# Mutating a minibinder against a ChrB C-terminal domain-containing protein

An arginine projected from a strand of the target, a bacterial ChrB C-terminal domain-containing protein. It was the only strand residue in a site of loops and helices, and belonged to a cluster of positive charges facing an 82-residue minibinder.

Target sequence: MKWITRERPKIDRIACPWLIARFIDDAAEFLYVPGADVLRLADETGAVPYDVPGVELGHHGERCSFDAFLDKYRLNDPALLELAAIVRGADTGRLDLTPEATGLYAISIGLSTNFADDHEQLRHGMVMYDALYAWCQREARA

Starting binder: GLSPKERAEAAAKTRAAIAFMERRLAKLKRGFERQLAKVEKGLVKTPRQNLTDEDKEDHNDHTGKAKNRMEELKKYLAELEQ

Co-folded model of the target and the binder:
Amino acid sequence: MKWITRERPKIDRIACPWLIARFIDDAAEFLYVPGADVLRLADETGAVPYDVPGVELGHHGERCSFDAFLDKYRLNDPALLELAAIVRGADTGRLDLTPEATGLYAISIGLSTNFADDHEQLRHGMVMYDALYAWCQREARA
Amino acid sequence: GLSPKERAEAAAKTRAAIAFMERRLAKLKRGFERQLAKVEKGLVKTPRQNLTDEDKEDHNDHTGKAKNRMEELKKYLAELEQ
Repeated sequence: MKWITRERPKIDRIACPWLIARFIDDAAEFLYVPGADVLRLADETGAVPYDVPGVELGHHGERCSFDAFLDKYRLNDPALLELAAIVRGADTGRLDLTPEATGLYAISIGLSTNFADDHEQLRHGMVMYDALYAWCQREARA
Repeated sequence: GLSPKERAEAAAKTRAAIAFMERRLAKLKRGFERQLAKVEKGLVKTPRQNLTDEDKEDHNDHTGKAKNRMEELKKYLAELEQ
């Protein structure tokens, strides 16, 4: 399935592709386009839009797009719930939510800075989120 | 809810969180302002050090949300200390 969002990802637009690829759609194809084109190109290509205003899989109140994915796909893994708090803190400016949130923000901005190619940033982001998820698995209580 | 001990503990944690957020936000703003000034003066040495319009928008959005979070924490602190 194709998944589409706006270019120059930072946090949610890397975390959500990781979640999709690992837990939702192992044949996912990710598209990054100018923000003004997301909804039009979603309609033209059949891609599912996320993390843009007005879509189901976006920010709602104090919840980020990562939270919306967990809710829709009923992903209740305790490690994913811990990871969601870290992503939410970093993405929504609530850096007090978890100890890891400010670190995730810093590394995410650094990856975006180092990789102008969004797909190259995503490849490195996949390794980062795999590692952070493994950390959350050690911290989560069954 | 909360017992007097639990309210005192929550208040102390909330004060610490507000202080943390104030320091973090100030650091983020200073770092961005320095980088922006460097870009505007033509002192950027590599393309990756540049700031796009998207980078500026993300910074403004993030710092705005951080301000809103601090306001939430201050309101909660006031409730705990009533």

However plausible, all structures and binding effects here were computed, not measured. Each mutant was compared with the working design, the best binder up to that point.

## Phe20Tyr and Arg69Thr

Phe20, in binder helix 1, rested on target Leu95 and Thr102. Arg69, in helix 2, formed a salt bridge with target Asp96 beside the like-charged Arg94. The predicted effect was strongly negative. No reliable binding mode emerged, and the two mutations' contributions could not be separated.

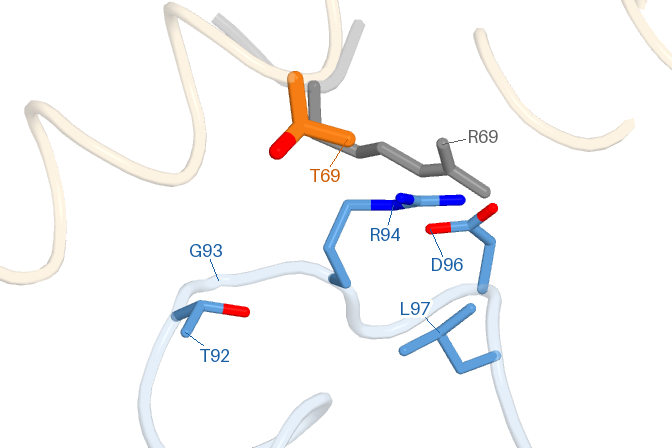
Arg69Thr, with the old side chain gray, the new one orange, and target residues including Arg94 and Asp96 blue. Only one of the repeated predictions is pictured each time, with dashes for its possible hydrogen bonds; the description keeps to bonds found in a majority of the models.

## Glu57Tyr

Glu57, in helix 2, had no stable contact with the target. With tyrosine there, computed binding went up sharply, and this became the working design. The ring lay against the strand arginine, target Arg6, while binder Arg48 and Glu54 gained hydrogen bonds to the target backbone at Asn114 and Gly35, respectively. An aromatic face probably suited arginine's flat, charged end.

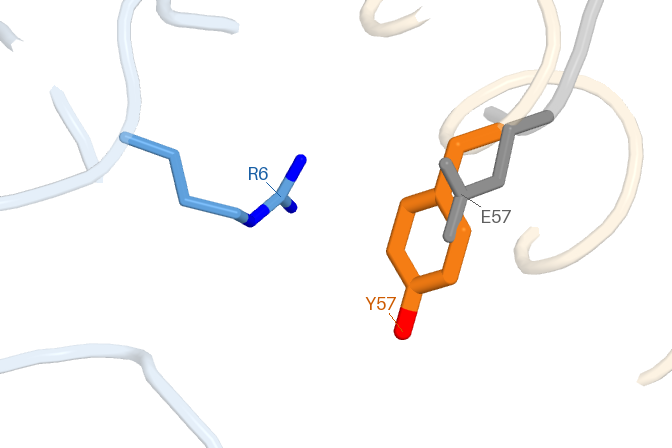
Glu57Tyr beside target Arg6.

## Arg69Val

Binder Arg69, the partner of target Asp96, was changed alone. The mutant was a far poorer predicted binder. It could not be placed with confidence; valine cannot form the salt bridge, and its branching may also have disfavored the helix.

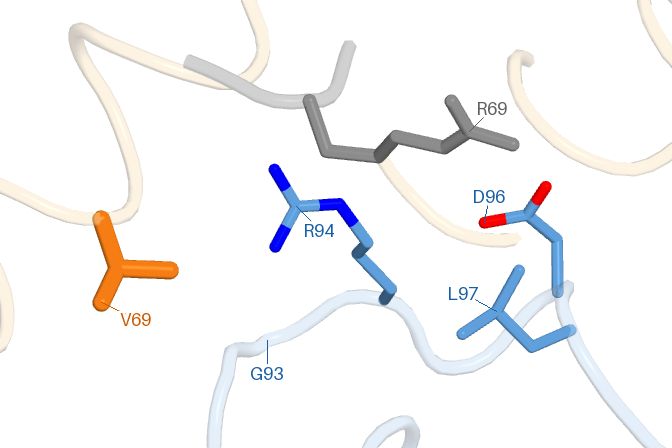
Arg69Val laid onto the earlier design's pose, near target Arg94 and Asp96.

## Phe20Leu

The binder's Phe20 ring covered target Leu95 and Thr102. Leucine underperformed in silico. It held no persistent contact, presumably lacking the ring's reach, although binder His62 now met target Gly93.

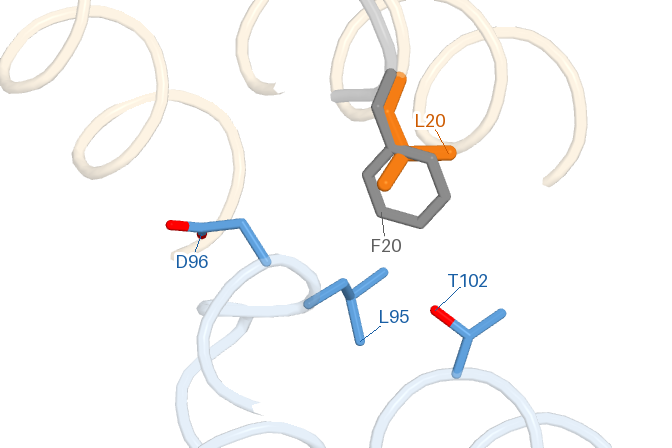
Phe20Leu with target Leu95, Asp96 and Thr102.

## Glu54Met

Glu54, in helix 2, paired with target Arg6, lay against Glu7 and Arg8, and hydrogen-bonded to the Gly35 backbone. Its replacement was predicted to be very damaging. Methionine only leaned on Arg6, and binder Tyr57 lost its contact there, suggesting that the carboxylate helped organize this patch.

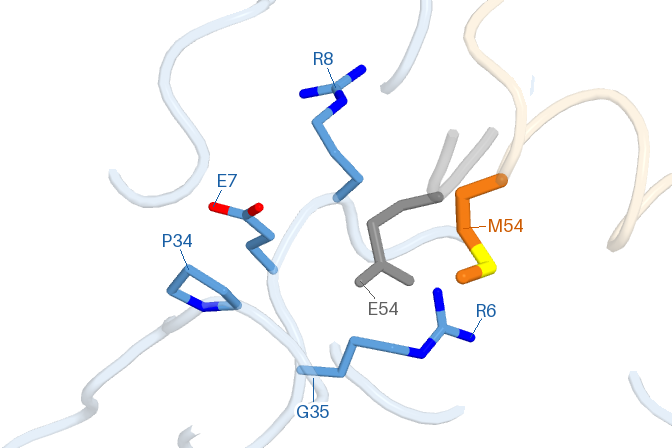
Glu54Met among target Arg6, Glu7, Arg8 and Gly35.

## Leu73Phe

Leu73, in helix 2, only grazed target Asp96. Computed binding dropped steeply. No dependable complex was obtained, so contacts could not explain the loss.

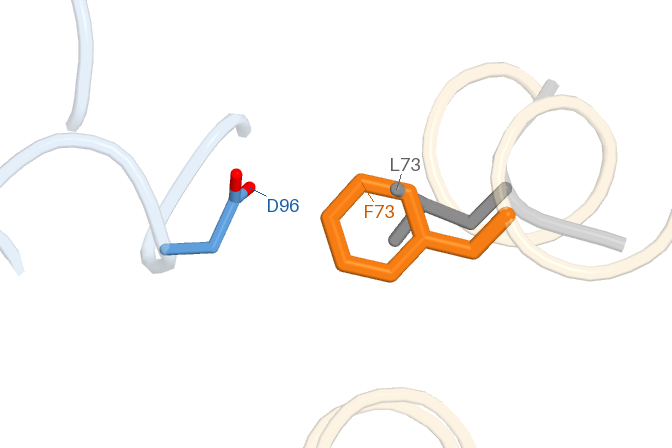
Leu73Phe near target Asp96.

## Arg48Tyr and Lys65Thr

Arg48, in a binder loop, hydrogen-bonded to the target Asn114 backbone, and Lys65, in helix 2, touched target Thr92. This pair underperformed badly in silico. Tyr48 spread over target Thr113, Asn114 and Ala116, while Thr65 still reached Thr92. These contacts offered no clear explanation.

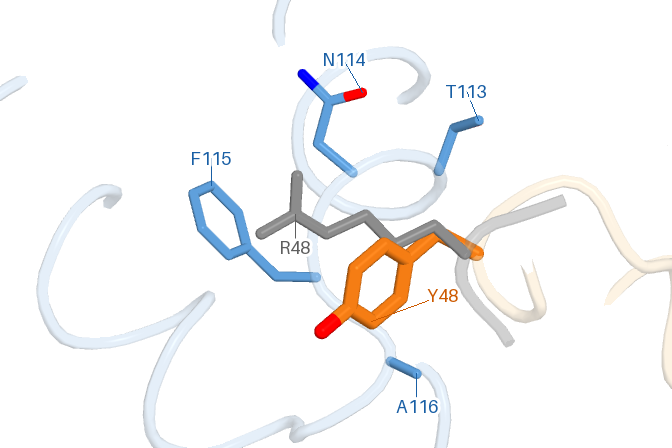
Arg48Tyr with target Thr113 through Ala116.

## Asp55Asn and Leu73Met

In helix 2, Asp55 made salt bridges with target Arg8 and Lys10, and Leu73 brushed Asp96. The result was a much poorer predicted binder, with no trustworthy pose. Neutralizing Asp55 was a plausible cause, though it was not tested alone.

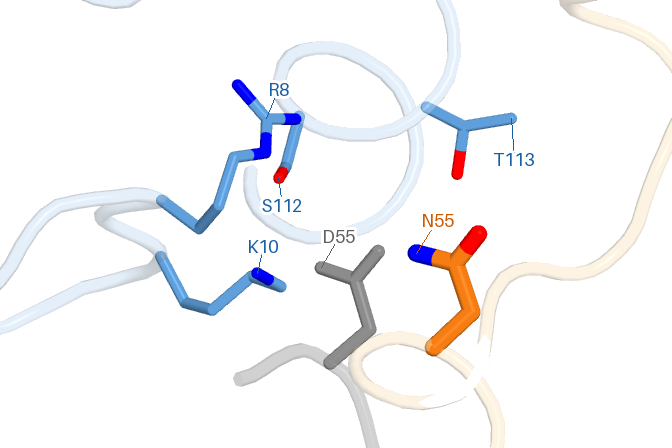
Asp55Asn near target Arg8 and Lys10.

## Glu54Asp and Glu72Arg

Binder Glu54 linked target Arg6 and Gly35, while Glu72, in helix 2, sat near the like-charged target Glu62. Computed binding went down substantially. Asp54 kept the Arg6 salt bridge but lost Gly35, and binder Asp55 lost its bridge to Arg8. Arg72 paired with Glu62 but approached target Arg94. The shorter acid or the new repulsion could have been responsible.

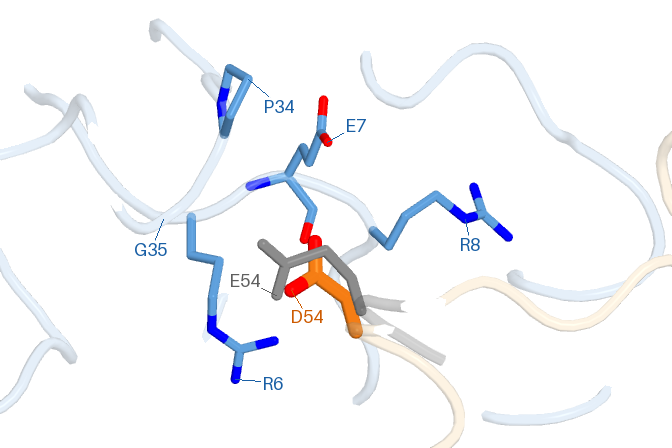
Glu54Asp with target Arg6, Glu7, Arg8 and Gly35.

## Leu28Phe and Asp58Tyr

Leu28, in helix 1, touched target Tyr105; Asp58, in helix 2, paired with target Arg6, Lys10 and Arg13. The predicted effect was negative. Phe28 added target Leu95, and Tyr58 met Lys10 and Ile109 and hydrogen-bonded to Asp91. These gains apparently did not repay the lost salt bridges.

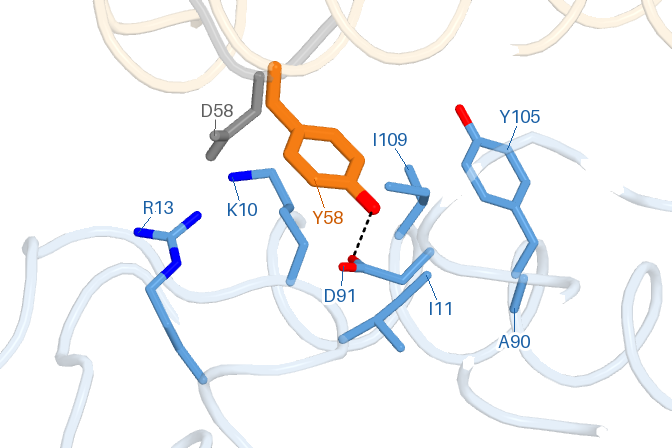
Asp58Tyr amid target Lys10, Arg13, Asp91 and Ile109.

## Arg24Leu and Arg48Ala

Arg24, in helix 1, lay on target Leu95, and binder Arg48 held target Asn114. The mutant outperformed the working design by a wide margin in silico, and both mutations were carried forward. Leu24 contacted target Leu95 and Thr102. Ala48 nestled against target Asn114, Phe115 and Ala116, its backbone hydrogen-bonding to Arg8. Binder His62 traded its hydrogen bond to target Ala90 for one to Tyr105. Closer nonpolar packing and less positive charge near a basic site may both have helped.

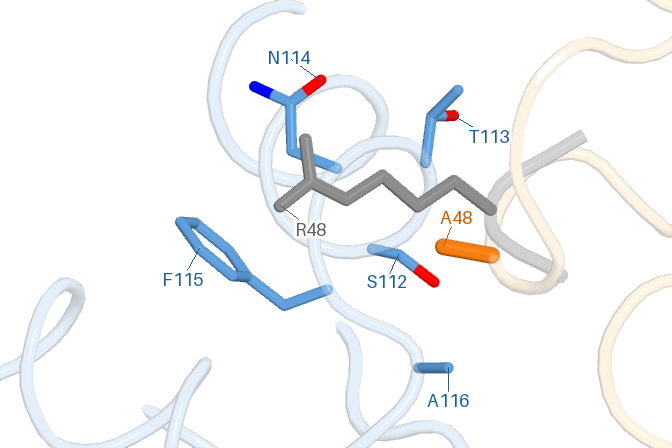
Arg48Ala beside target Asn114, Phe115 and Ala116.

## Met21Gln and Pro47Lys

Met21, in helix 1, rested on target Leu95, while the binder's loop residue Pro47 scarcely reached Ala116. The combination was predicted to be damaging. Gln21 hydrogen-bonded to the target Gly93 backbone, Lys47 met Ala116, and binder Leu24 lost target Thr102. Reduced nonpolar cover around Leu95 was one possible reason.

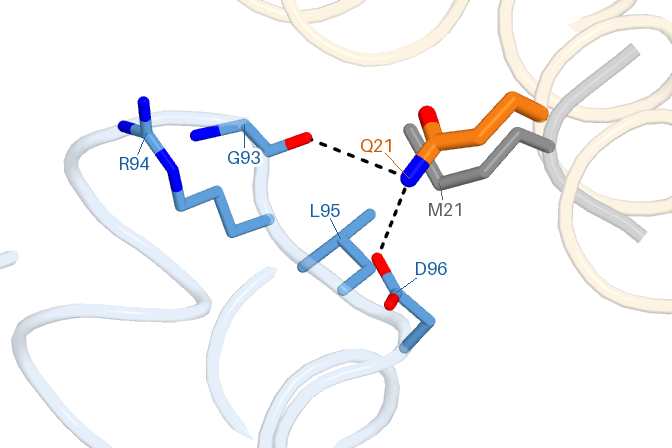
Met21Gln with target Gly93 through Asp96.

## Phe20Gln and Tyr57Arg

Binder Phe20 now touched target Leu95 and Asp96, and Tyr57 lay on target Arg6. Computed binding fell sharply. Gln20 merely skimmed target Thr102, and Arg57 brought a positive charge next to Arg6. Lost packing and repulsion probably combined.

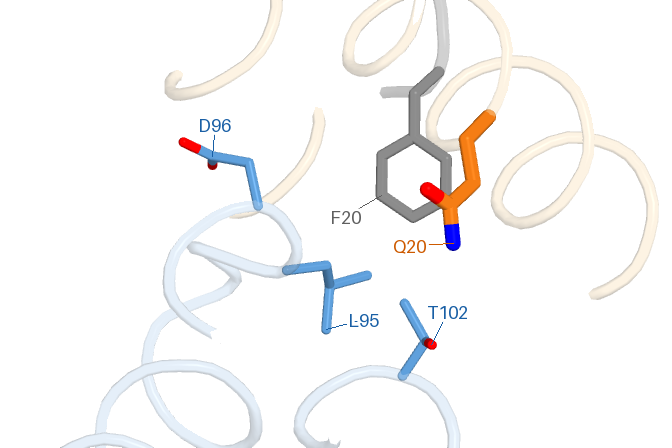
Phe20Gln near target Leu95, Asp96 and Thr102.

## Arg69His and Met70Ile

Binder Arg69 still paired with target Asp96 beside Arg94; its neighbor Met70 had no lasting target contact. This mutant was a better predicted binder and became the working design. His69 contacted both target residues and hydrogen-bonded to Asp96, and binder Phe20 regained target Thr102. Histidine plausibly kept a polar link while easing repulsion from Arg94. Ile70 made no regular contact, but could have contributed indirectly.

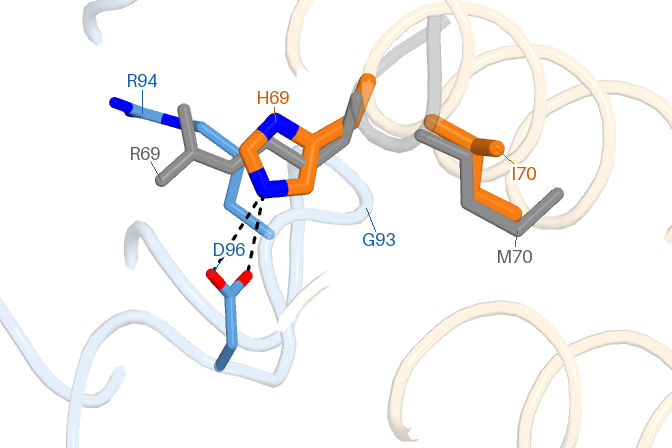
Arg69His and Met70Ile with target Gly93, Arg94 and Asp96.

## Phe20His and Tyr57Trp

Binder Phe20 spanned target Leu95, Asp96 and Thr102, while Tyr57 faced target Arg6. Exchanging both rings had a negative predicted effect. His20 hydrogen-bonded to Thr102 but left Leu95; Trp57 stayed on Arg6; binder Ala48 lost its bond to target Arg8. The more polar ring at position 20 may have suited Leu95 less well.

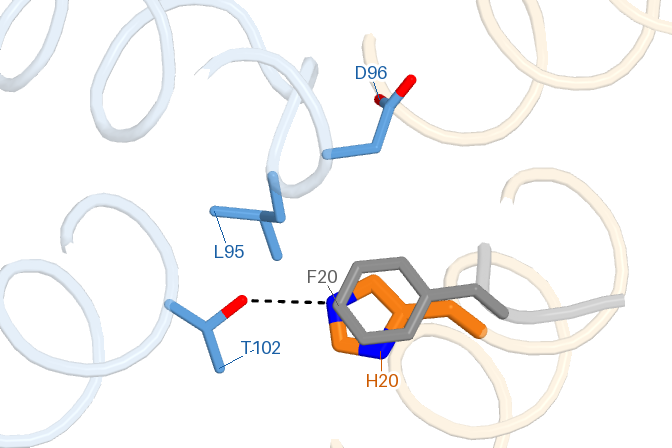
Phe20His beside target Leu95, Asp96 and Thr102.

## Pro47Phe

Binder Pro47 made only glancing contact with target Ala116. The mutant underperformed in silico. Phe47 reached target Asn114, but perhaps the loop needed proline's rigidity more than an extra contact.

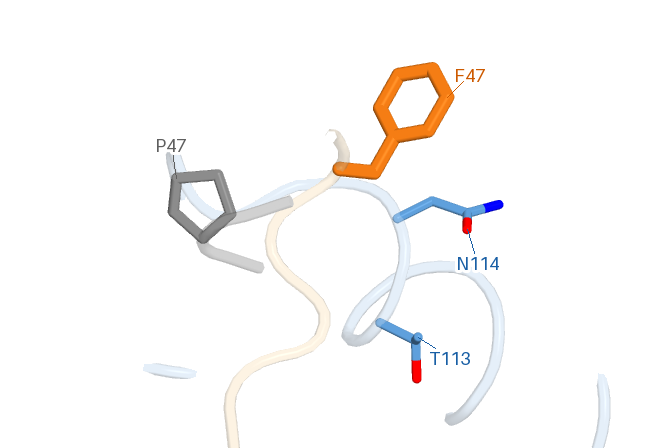
Pro47Phe near target Thr113 and Asn114, with the old binder laid onto the new pose.

## Ala17Tyr and Leu24Ala

In helix 1, Ala17 just brushed target Asp96, and Leu24 covered Leu95 and Thr102. The pair was predicted to be tolerated, with essentially no change, and was not carried forward. Ala24 hardly reached Leu95, but Tyr17 settled on Asp96 and binder Leu28 on Leu95, so gains may have offset losses.

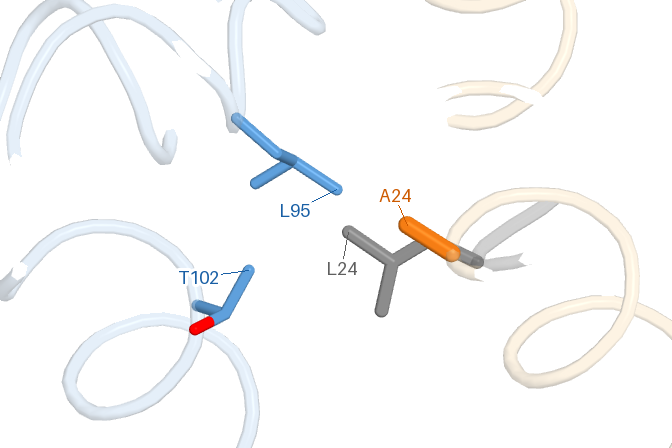
Leu24Ala with target Leu95 and Thr102.

## Met21Tyr

Binder Met21 lay across target Leu95 and Asp96. Tyrosine was predicted to be highly damaging. It hydrogen-bonded to both but no longer packed against Leu95, and binder His69 lost its bond to Asp96. As with glutamine here, polar contacts seemed a poor substitute for nonpolar fit.

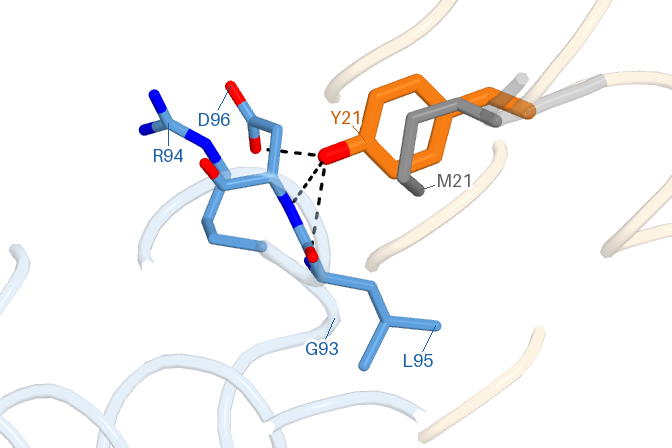
Met21Tyr among target Gly93 through Asp96.

## Arg24Leu, Arg48Ala, Glu57Tyr, Arg69His and Met70Ile together

The best design overall carried these five mutations. It was a far better predicted binder than the start, with a confidently modelled interface.

Final binder: GLSPKERAEAAAKTRAAIAFMERLLAKLKRGFERQLAKVEKGLVKTPAQNLTDEDKYDHNDHTGKAKNHIEELKKYLAELEQ

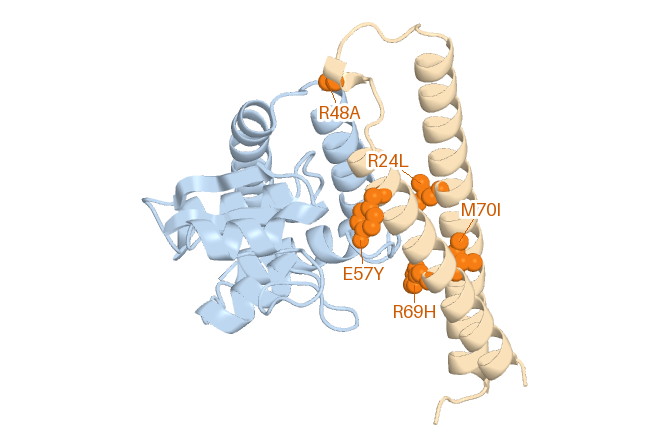
The final complex, with the target pale blue, the binder pale orange, and side chains differing from the start as orange spheres.

## What the predictions favored

Opposite target Arg6, Arg8, Lys10 and Arg13, the predictions favored the binder acids Glu54, Asp55 and Asp58, with Tyr57 against Arg6. Around target Leu95, Thr102 and Tyr105, they favored a nonpolar binder face of Phe20, Met21, Leu24 and Leu28, although alanine at 24 was tolerated alongside Tyr17. Small Ala48 suited the target's Asn114 to Ala116 stretch, and His69 offered Asp96 a hydrogen bond without arginine's charge. Support for binder positions 24, 28, 48, 55 and 58, and for histidine at 69, came only from paired mutations.

The predictions argued against removing the acids facing the basic cluster, polar side chains at binder positions 20 and 21, short branched ones at 69, and phenylalanine at 47 or 73.